The target is a ketosteroid isomerase-related protein from Lactobacillaceae.

Target sequence: MNNTDLPQVINQFVEYTNSENSKDFINLFAEEAILNDWGRIFKGRDSISEWNKNENIGKKSRFQILDSHETAVNNWMVQIKVNGNGFNGTGPMEFKISDNHILSIRILPN

Starting nanobody, numbered sequentially along the chain: QVKLEESGGGLVQAGGSLRLSCAASGSISSIYSIGWFRQAPGKEREFVADIMIRDRIKYYADSVKGRFTIYRDNYKNTVYLQMNSLKPEDTAVYYCNARPSFSFTAYWGQGTQVTVSS

A model of the two together, with the target as the first chain:
Amino acid sequence: MNNTDLPQVINQFVEYTNSENSKDFINLFAEEAILNDWGRIFKGRDSISEWNKNENIGKKSRFQILDSHETAVNNWMVQIKVNGNGFNGTGPMEFKISDNHILSIRILPN
Amino acid sequence: QVKLEESGGGLVQAGGSLRLSCAASGSISSIYSIGWFRQAPGKEREFVADIMIRDRIKYYADSVKGRFTIYRDNYKNTVYLQMNSLKPEDTAVYYCNARPSFSFTAYWGQGTQVTVSS
């Protein structure tokens, strides 16, 4: 069950990953969005699509939201459990959003 | 559970080359990626390069693309960073980093100093 206070675009990020919907997944991102995966920078939809193919949906990742809180206006820290054929683990993802789009995601090591 | 040992740092003139090594030992069957971060005095630690162990997909920071090459030894859990065309801005302590496939907790080496003189 997703947190009802959580912005819809973050719930959709999880939902589209879990349903392997790469088209709708990529469309969640602003055109110049930045995905920062432990310091690896993927800028723009094409680069994020490569990350999704190589490390996320392409590895059949499944996300479960465990906790979340807004750290500033439109900035969210989300604790996510990841299971899949590549990376597995539980840790924080920081989302910056605007309206219906993700501006950036920072996947943090803990 | 995983031990990382770096080597290969040193002093080199601008334009020169160094090769860093990171040997992983211990419970290494579950490593997702091995790579390098660096930290200059007064700056935050920054990503340099890494390699996914099973898929061999490589990533580089923009500042090092075309100059640095990361690669893995086929018979060891040793990852190398070949650093060519070194610049004074590359001066930093370079840390090996291993990302396990089952945890958000990374393993870090002790660091090796790279100093590039002008």
């Amino acid at each position: 069950m997703n947190n009802t206070d959580l912005p819809q675009v973050i719930n959709q990020f999880v939902e589209y990953t879990n349903s392997e919907n790469s088209k709708d997944f990529i469309n969640l991102f602003a055109e110049e969005a930045i995905l920062n995966d432990w310091g690896r920078i993927f800028k723009g939809r094409d680069s994020i699509s490569e990350w999704n193919k190589n490390e996320n949906i392409g590895k059949k990742s499944r996300f479960q939201i465990l906790d979340s809180h807004e750290t500033a206006v439109n900035n969210w820290m989300v604790q996510i459990k990841v299971n899949g054929n590549g990376f597995n683990g539980t840790g924080p993802m920081e989302f910056k959003i605007s309206d219906n789009h993700i501006l950036s995601i920072r996947i943090l090591p803990n | 559970q995983v031990k990382l040992e770096e080597s290969g740092g040193g002093l080199v003139q601008a334009g020169g080359s160094l090769r860093l090594s990171c040997a992983a030992s211990g419970s290494i069957s579950s490593i997702y990626s091995i790579g390098w971060f660096r930290q200059a005095p007064g700056k935050e630690r920054e990503f340099v390069a890494d390699i996914m162990i099973r898929d061999r997909i490589k990533y580089y920071a923009d500042s090092v693309k075309g100059r640095f090459t990361i690669y893995r030894d086929n018979y060891k859990n040793t990852v190398y960073l070949q650093m060519n065309s070194l610049k004074p801005e590359d001066t930093a302590v370079y840390y090996c980093n291993a990302r396990p496939s089952f945890s958000f907790t990374a393993y870090w080496g002790q660091g090796t100093q790279v100093t590039v003189s002008s």

All structures and changes in binding described here are computed predictions, with no measurement to confirm them.

## Variant 1

Q: What happens when the binder's Tyr59 changes to Pro and Arg99 to Lys?

A: Predicted affinity decreases sharply. In the starting design, which is the first baseline, Tyr59 in CDR2 rests against the target's Arg40, Phe42 and Glu55 and hydrogen bonds to Glu55. Arg99 in CDR3 forms a salt bridge with the target's Asp37. The variant cannot be placed reliably on the target, so its contacts are unknown.

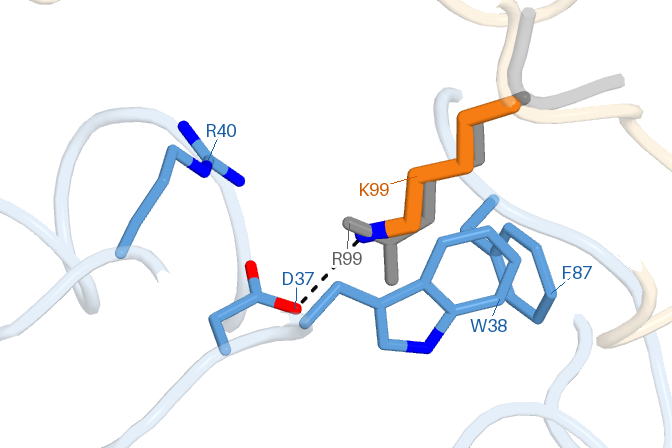
Arg99 to Lys near the target's Asp37, Trp38 and Arg40, with the old side chain gray, the new one orange and target residues blue. Only one of the repeated predictions is pictured each time, with dashes for its possible hydrogen bonds; the description keeps to bonds found in a majority of the models.

## Variant 2

Q: How does the binder fare with Tyr59 to Asp and Phe102 to His?

A: The pair is predicted to be very damaging. Again no dependable binding pose emerges. Phe102 in CDR3 originally bonds to the target's Asn88 through its backbone, which His could also do. Asp59 is the likelier problem, since it removes the ring and could bring negative charge near the target's Glu55.

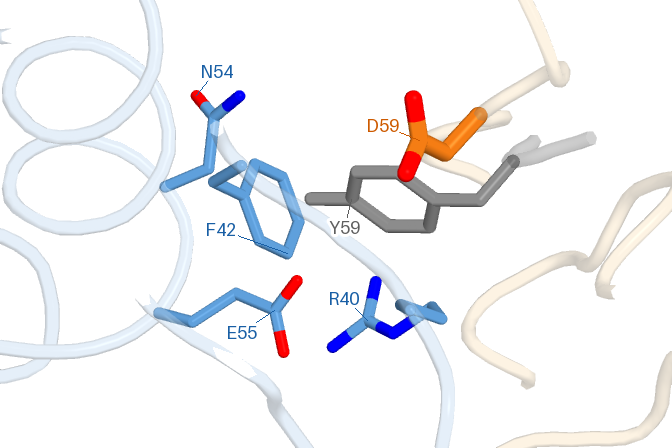
Tyr59 to Asp, with the target's Arg40, Phe42, Asn54 and Glu55.

## Variant 3

Q: What is the effect of Tyr32 to Lys with Met52 to Lys?

A: The modelled interaction gets weaker. Tyr32 in CDR1 hydrogen bonds to the target's Glu55 and lies against Gly86 and Phe87, whereas Lys32 finds no lasting partner. In CDR2, Lys52 turns methionine's contact with Glu55 into a salt bridge but sits near the target's positive Arg40. The binder also shifts, gaining and losing contacts elsewhere.

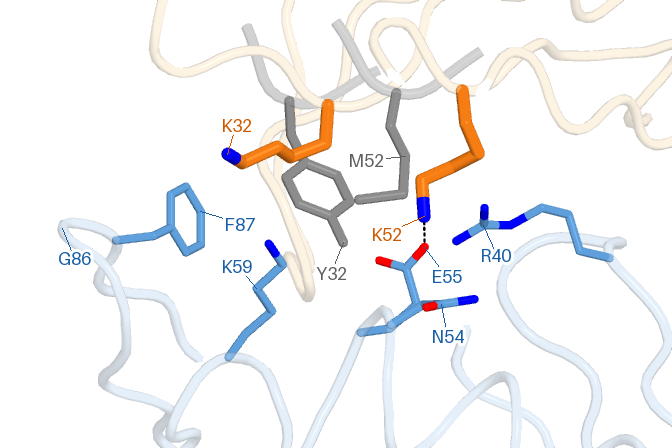
Tyr32 to Lys and Met52 to Lys, with the target's Arg40, Glu55, Gly86 and Phe87.

## Variant 4

Q: What follows from Ser101 to Gly and Ser103 to Thr in CDR3?

A: The predicted effect is negative. Both positions keep their backbone hydrogen bonds to the target's Asn88, but Gly101 lacks an additional bond that Ser101 makes to that residue. This loss may contribute, as may the branched side chain of Thr103.

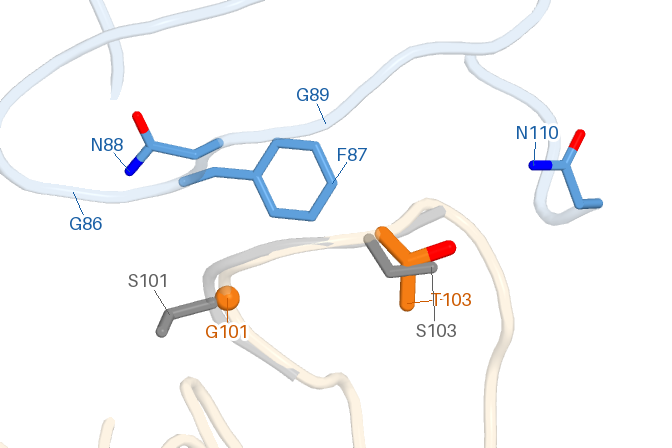
Ser101 to Gly and Ser103 to Thr, with the target's Gly86, Phe87, Asn88 and Gly89.

## Variant 5

Q: What do Phe102 to Asn and Phe104 to Pro do together?

A: Predicted affinity decreases. Asn102 only grazes the target's Asn88, losing the backbone bond. Phe104 covers the target's Trp38, Phe87, Gly89 to Pro92 and Ile107, and pairs backbones with Asn110. Pro104, which has no backbone NH to donate, merely leans on Asn110. The binder's Tyr32 also leaves Phe87.

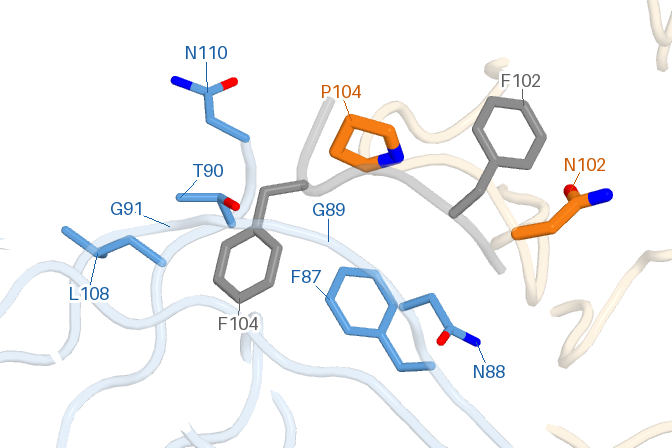
Phe102 to Asn and Phe104 to Pro, with the target's Phe87, Asn88, Thr90 and Asn110.

## Variant 6

Q: How does the binder respond to Tyr59 to Leu and Ser103 to Thr?

A: These substitutions are predicted to be damaging. Leu59 still meets the target's Arg40 and Phe42, but it has no hydroxyl and loses Glu55 altogether. Thr103 gives up serine's backbone bond to the target's Asn88. Either loss could matter.

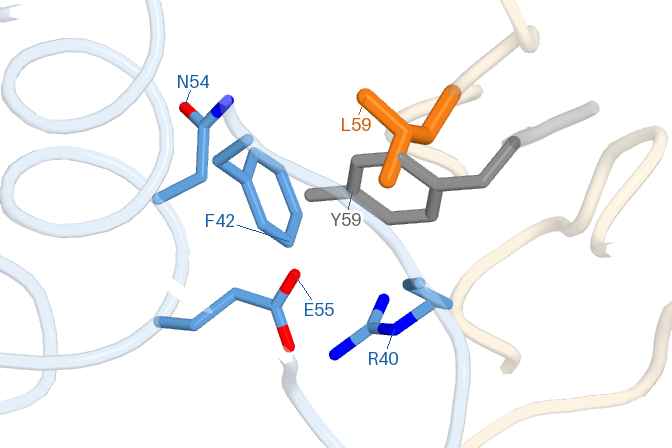
Tyr59 to Leu, with the target's Arg40, Phe42, Asn54 and Glu55.

## Variant 7

Q: What comes of pairing Phe102 to Asn with Phe104 to Ser?

A: Predicted affinity increases, and this variant becomes the baseline. Asn102 again only brushes the target's Asn88. Ser104 gives up phenylalanine's broad contact, but keeps the backbone bond to the target's Asn110 and hydrogen bonds to the Thr90 backbone. The binder's Tyr32 trades its Phe87 contact for closer contact with Glu55.

Variant 5 differs only at position 104, so the predictions favor Ser over Pro there. A large buried ring is apparently dispensable.

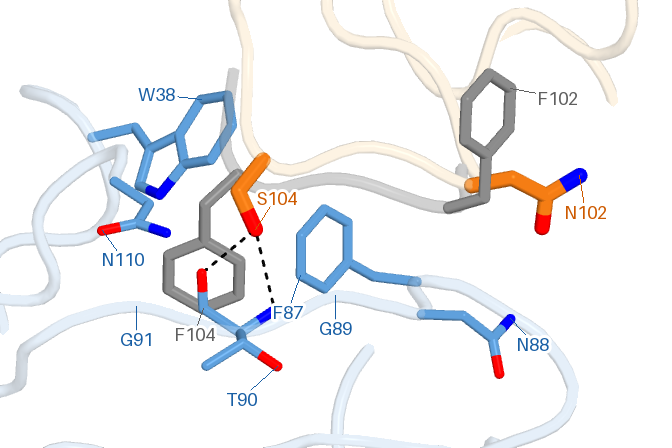
Phe102 to Asn and Phe104 to Ser, with the target's Trp38, Asn88, Thr90 and Asn110.

## Variant 8

Q: What happens with Tyr32 to Arg and Arg99 to Asn?

A: The modelled interaction weakens. Arg32 replaces tyrosine's hydrogen bond to the target's Glu55 with a salt bridge, but loses Gly86 and approaches the like-charged Arg40. Asn99 stays against the target's Trp38 without bridging to Asp37. The new ion pair seems not to make up for these losses.

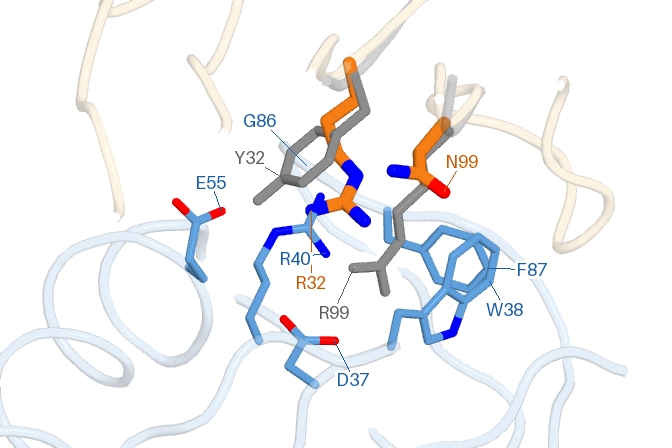
Tyr32 to Arg and Arg99 to Asn, with the target's Asp37, Trp38, Arg40 and Glu55.

## Variant 9

Q: How do Asn102 to Gln and Ser104 to Pro compare with the baseline?

A: Their predicted effect is negative. Gln102, like Asn102, hardly reaches the target's Asn88. Pro104 loses serine's hydrogen bonds to the target's Thr90 and Asn110. Together with variant 5, this suggests that proline's constrained backbone suits this part of CDR3 poorly.

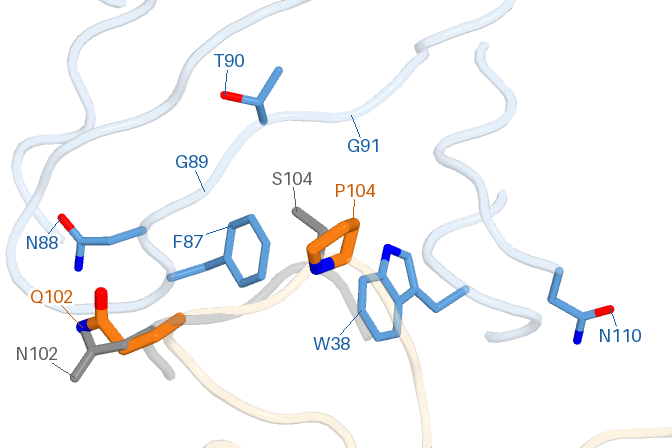
Asn102 to Gln and Ser104 to Pro, with the target's Asn88, Thr90 and Asn110.

## Variant 10

Q: What is the result of Met52 to Gly and Ser101 to Gln?

A: The pair is predicted to be advantageous and is carried into the baseline. Gln101 keeps the backbone bond to the target's Asn88 and adds a hydrogen bond to the Gly86 backbone, plausibly through its longer reach. Gly52 gives up methionine's contact with the target's Glu55, which the binder's like-charged Asp55 now approaches. The new bond is an appealing explanation, but neither substitution is tested alone.

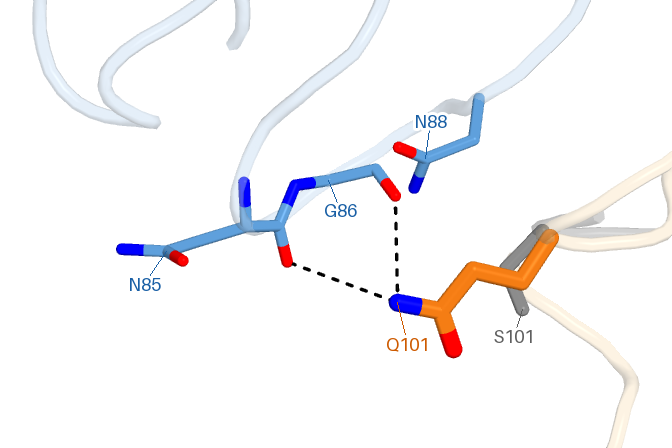
Ser101 to Gln, with the target's Asn85, Gly86 and Asn88.

## Variant 11

Q: What do Ser33 to Ala and Ser104 to Gly bring?

A: The modelled interaction gets stronger, and both substitutions join the baseline. In CDR1, Ala33 lightly touches the target's Arg40, where serine has no stable contact. Gly104 loses serine's contacts with the target's Thr90 and Asn110, while the binder's Pro100 settles against Trp38. The contacts do not clearly explain the gain, though glycine may let the loop relax.

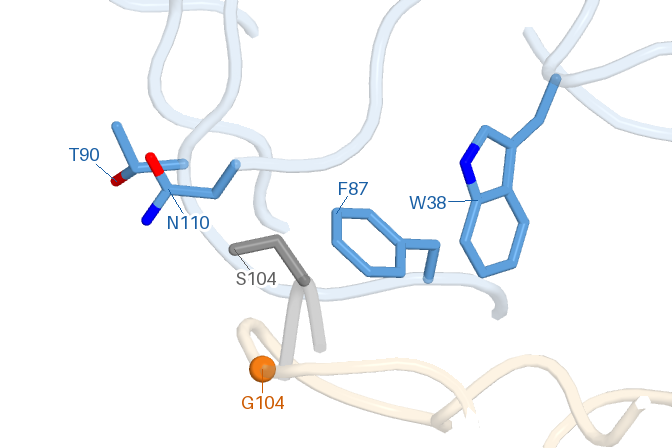
Ser104 to Gly, with the target's Trp38, Phe87, Thr90 and Asn110.

## Variant 12

Q: How does the binder fare with Asp55 to Thr and Arg99 to Lys?

A: Predicted affinity decreases greatly. In CDR2, Thr55 escapes the like charge of the target's Glu55 but loses aspartate's salt bridge to the target's Lys59. Lys99 remains against the target's Trp38 and close to Arg40, yet fails to bridge to Asp37. Positive charge alone seems insufficient, perhaps because the bridge needs arginine's longer, forked side chain.

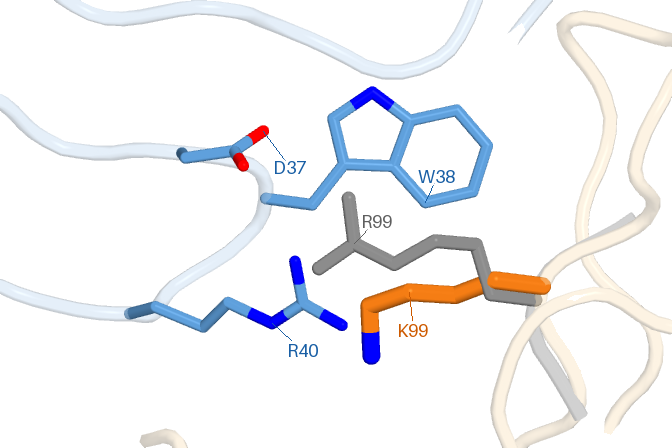
Arg99 to Lys, with the target's Asp37, Trp38 and Arg40.

## Variant 13

Q: What follows from Arg99 to Val and Gln101 to Trp?

A: The predicted effect is strongly negative. Val99 still touches the target's Trp38 but cannot pair with Asp37. Trp101 retains the backbone bond to the target's Asn88 and loses the bond to Gly86. Greasier side chains appear to be poor replacements for these polar links.

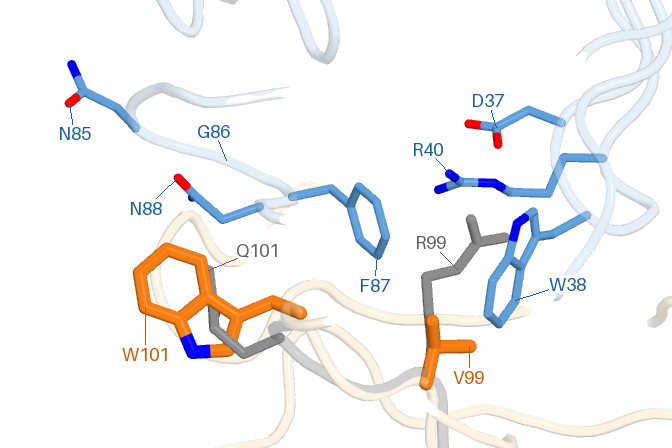
Arg99 to Val and Gln101 to Trp, with the target's Asp37, Trp38, Gly86 and Asn88.

## Variant 14

Q: What is the effect of Tyr32 to Val with Ser103 to Leu?

A: The modelled interaction gets weaker. Val32 cannot hydrogen bond to the target's Glu55 and scarcely meets Gly86. Leu103 keeps the backbone bond to the target's Asn88 and rests on Gly89, but loses the bond that Ser103 makes to the Thr90 backbone in this baseline. The binder's Gln101 also lets go of Gly86. A new bond from its Arg99 to the target's Trp38 backbone does not appear to compensate.

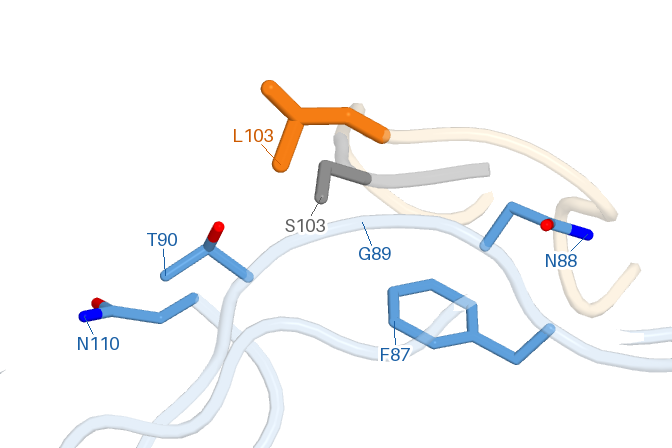
Ser103 to Leu, with the target's Asn88, Gly89 and Thr90.

## Variant 15

Q: How does the binder respond to Tyr32 to Trp and Arg99 to Pro?

A: This combination is predicted to be severely damaging. Trp32 is still aromatic, but it only skims the target's Glu55 and Phe87 and lacks tyrosine's hydrogen bond. Pro99 keeps contact with the target's Trp38 and loses the Asp37 bridge. The binder's Ser103 also loses its backbone bond to Asn88, possibly because proline reshapes CDR3.

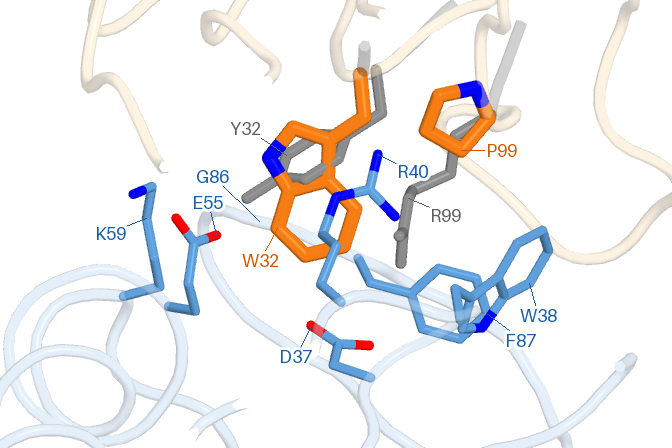
Tyr32 to Trp and Arg99 to Pro, with the target's Asp37, Trp38, Glu55 and Phe87.

## Variant 16

Q: What happens with Asp50 to Gln and Asp55 to Val in CDR2?

A: There is a large decrease in predicted affinity. Gln50 replaces the salt bridge to the target's Arg40 with a neutral hydrogen bond and side-chain contact. Val55 loses the bridge to the target's Lys59. These basic residues seem to favor acidic partners, although each substitution's share is unknown.

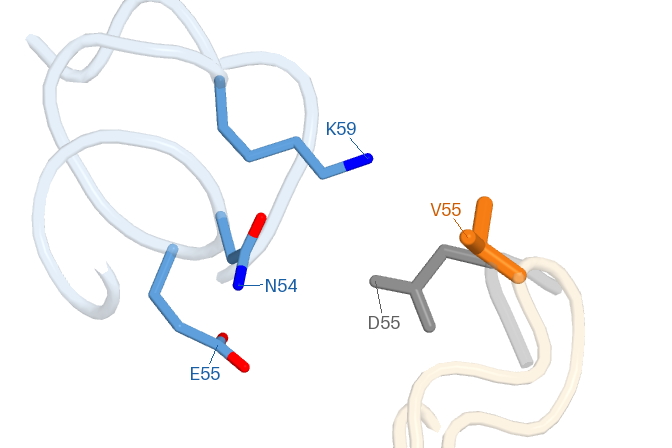
Asp55 to Val, with the target's Asn54, Glu55 and Lys59.

## Variant 17

Q: What do Arg99 to Tyr and Gln101 to Asn do together?

A: Their predicted effect is negative. Tyr99 lies against the target's Trp38 with no bridge to Asp37. Asn101 keeps its backbone bond to the target's Asn88 but misses Gly86, probably because it is shorter than glutamine. The binder's Ser103 loses its backbone bond to Asn88 as well.

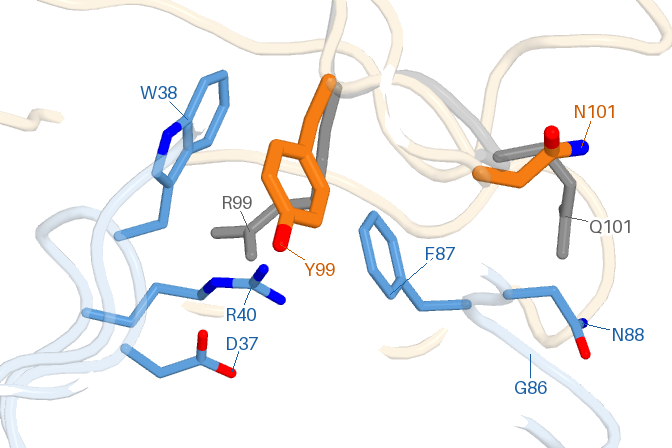
Arg99 to Tyr and Gln101 to Asn, with the target's Asp37, Trp38, Gly86 and Asn88.

## What this target wants

The best design is variant 11, which carries Ser33 to Ala, Met52 to Gly, Ser101 to Gln, Phe102 to Asn and Phe104 to Gly. Its interface is modelled with confidence, and its predicted affinity is far higher than that of the starting design.

Final sequence: QVKLEESGGGLVQAGGSLRLSCAASGSISSIYAIGWFRQAPGKEREFVADIGIRDRIKYYADSVKGRFTIYRDNYKNTVYLQMNSLKPEDTAVYYCNARPQNSGTAYWGQGTQVTVSS

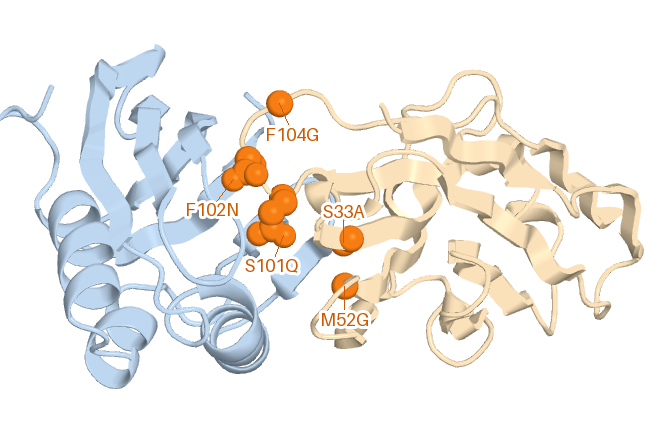
The whole final complex, with the target pale blue, the binder pale orange and side chains that differ from the start as orange spheres.

The predictions favor matched charges: the binder's Arg99 opposite the target's Asp37, Asp50 opposite Arg40, and Asp55 opposite Lys59. They also favor tyrosines at binder positions 32 and 59, whose rings lie against the target while they hydrogen bond to its Glu55. The binder's Phe47, Ile57, Pro100 and Ala106 add contacts around the target's Trp38, Arg40 and Asn54, but are never varied.

In CDR3, the predictions favor Gln101 and Ser103, which bond to the target's backbone at Gly86, Asn88 and Thr90, and a small residue, Gly or Ser, at position 104.

They argue against proline at binder positions 59, 99 and 104, against replacing Arg99 even with Lys, and against trading Tyr32 for a basic residue near the target's Arg40. Because substitutions come in pairs, these preferences are inferences, best supported where several variants agree.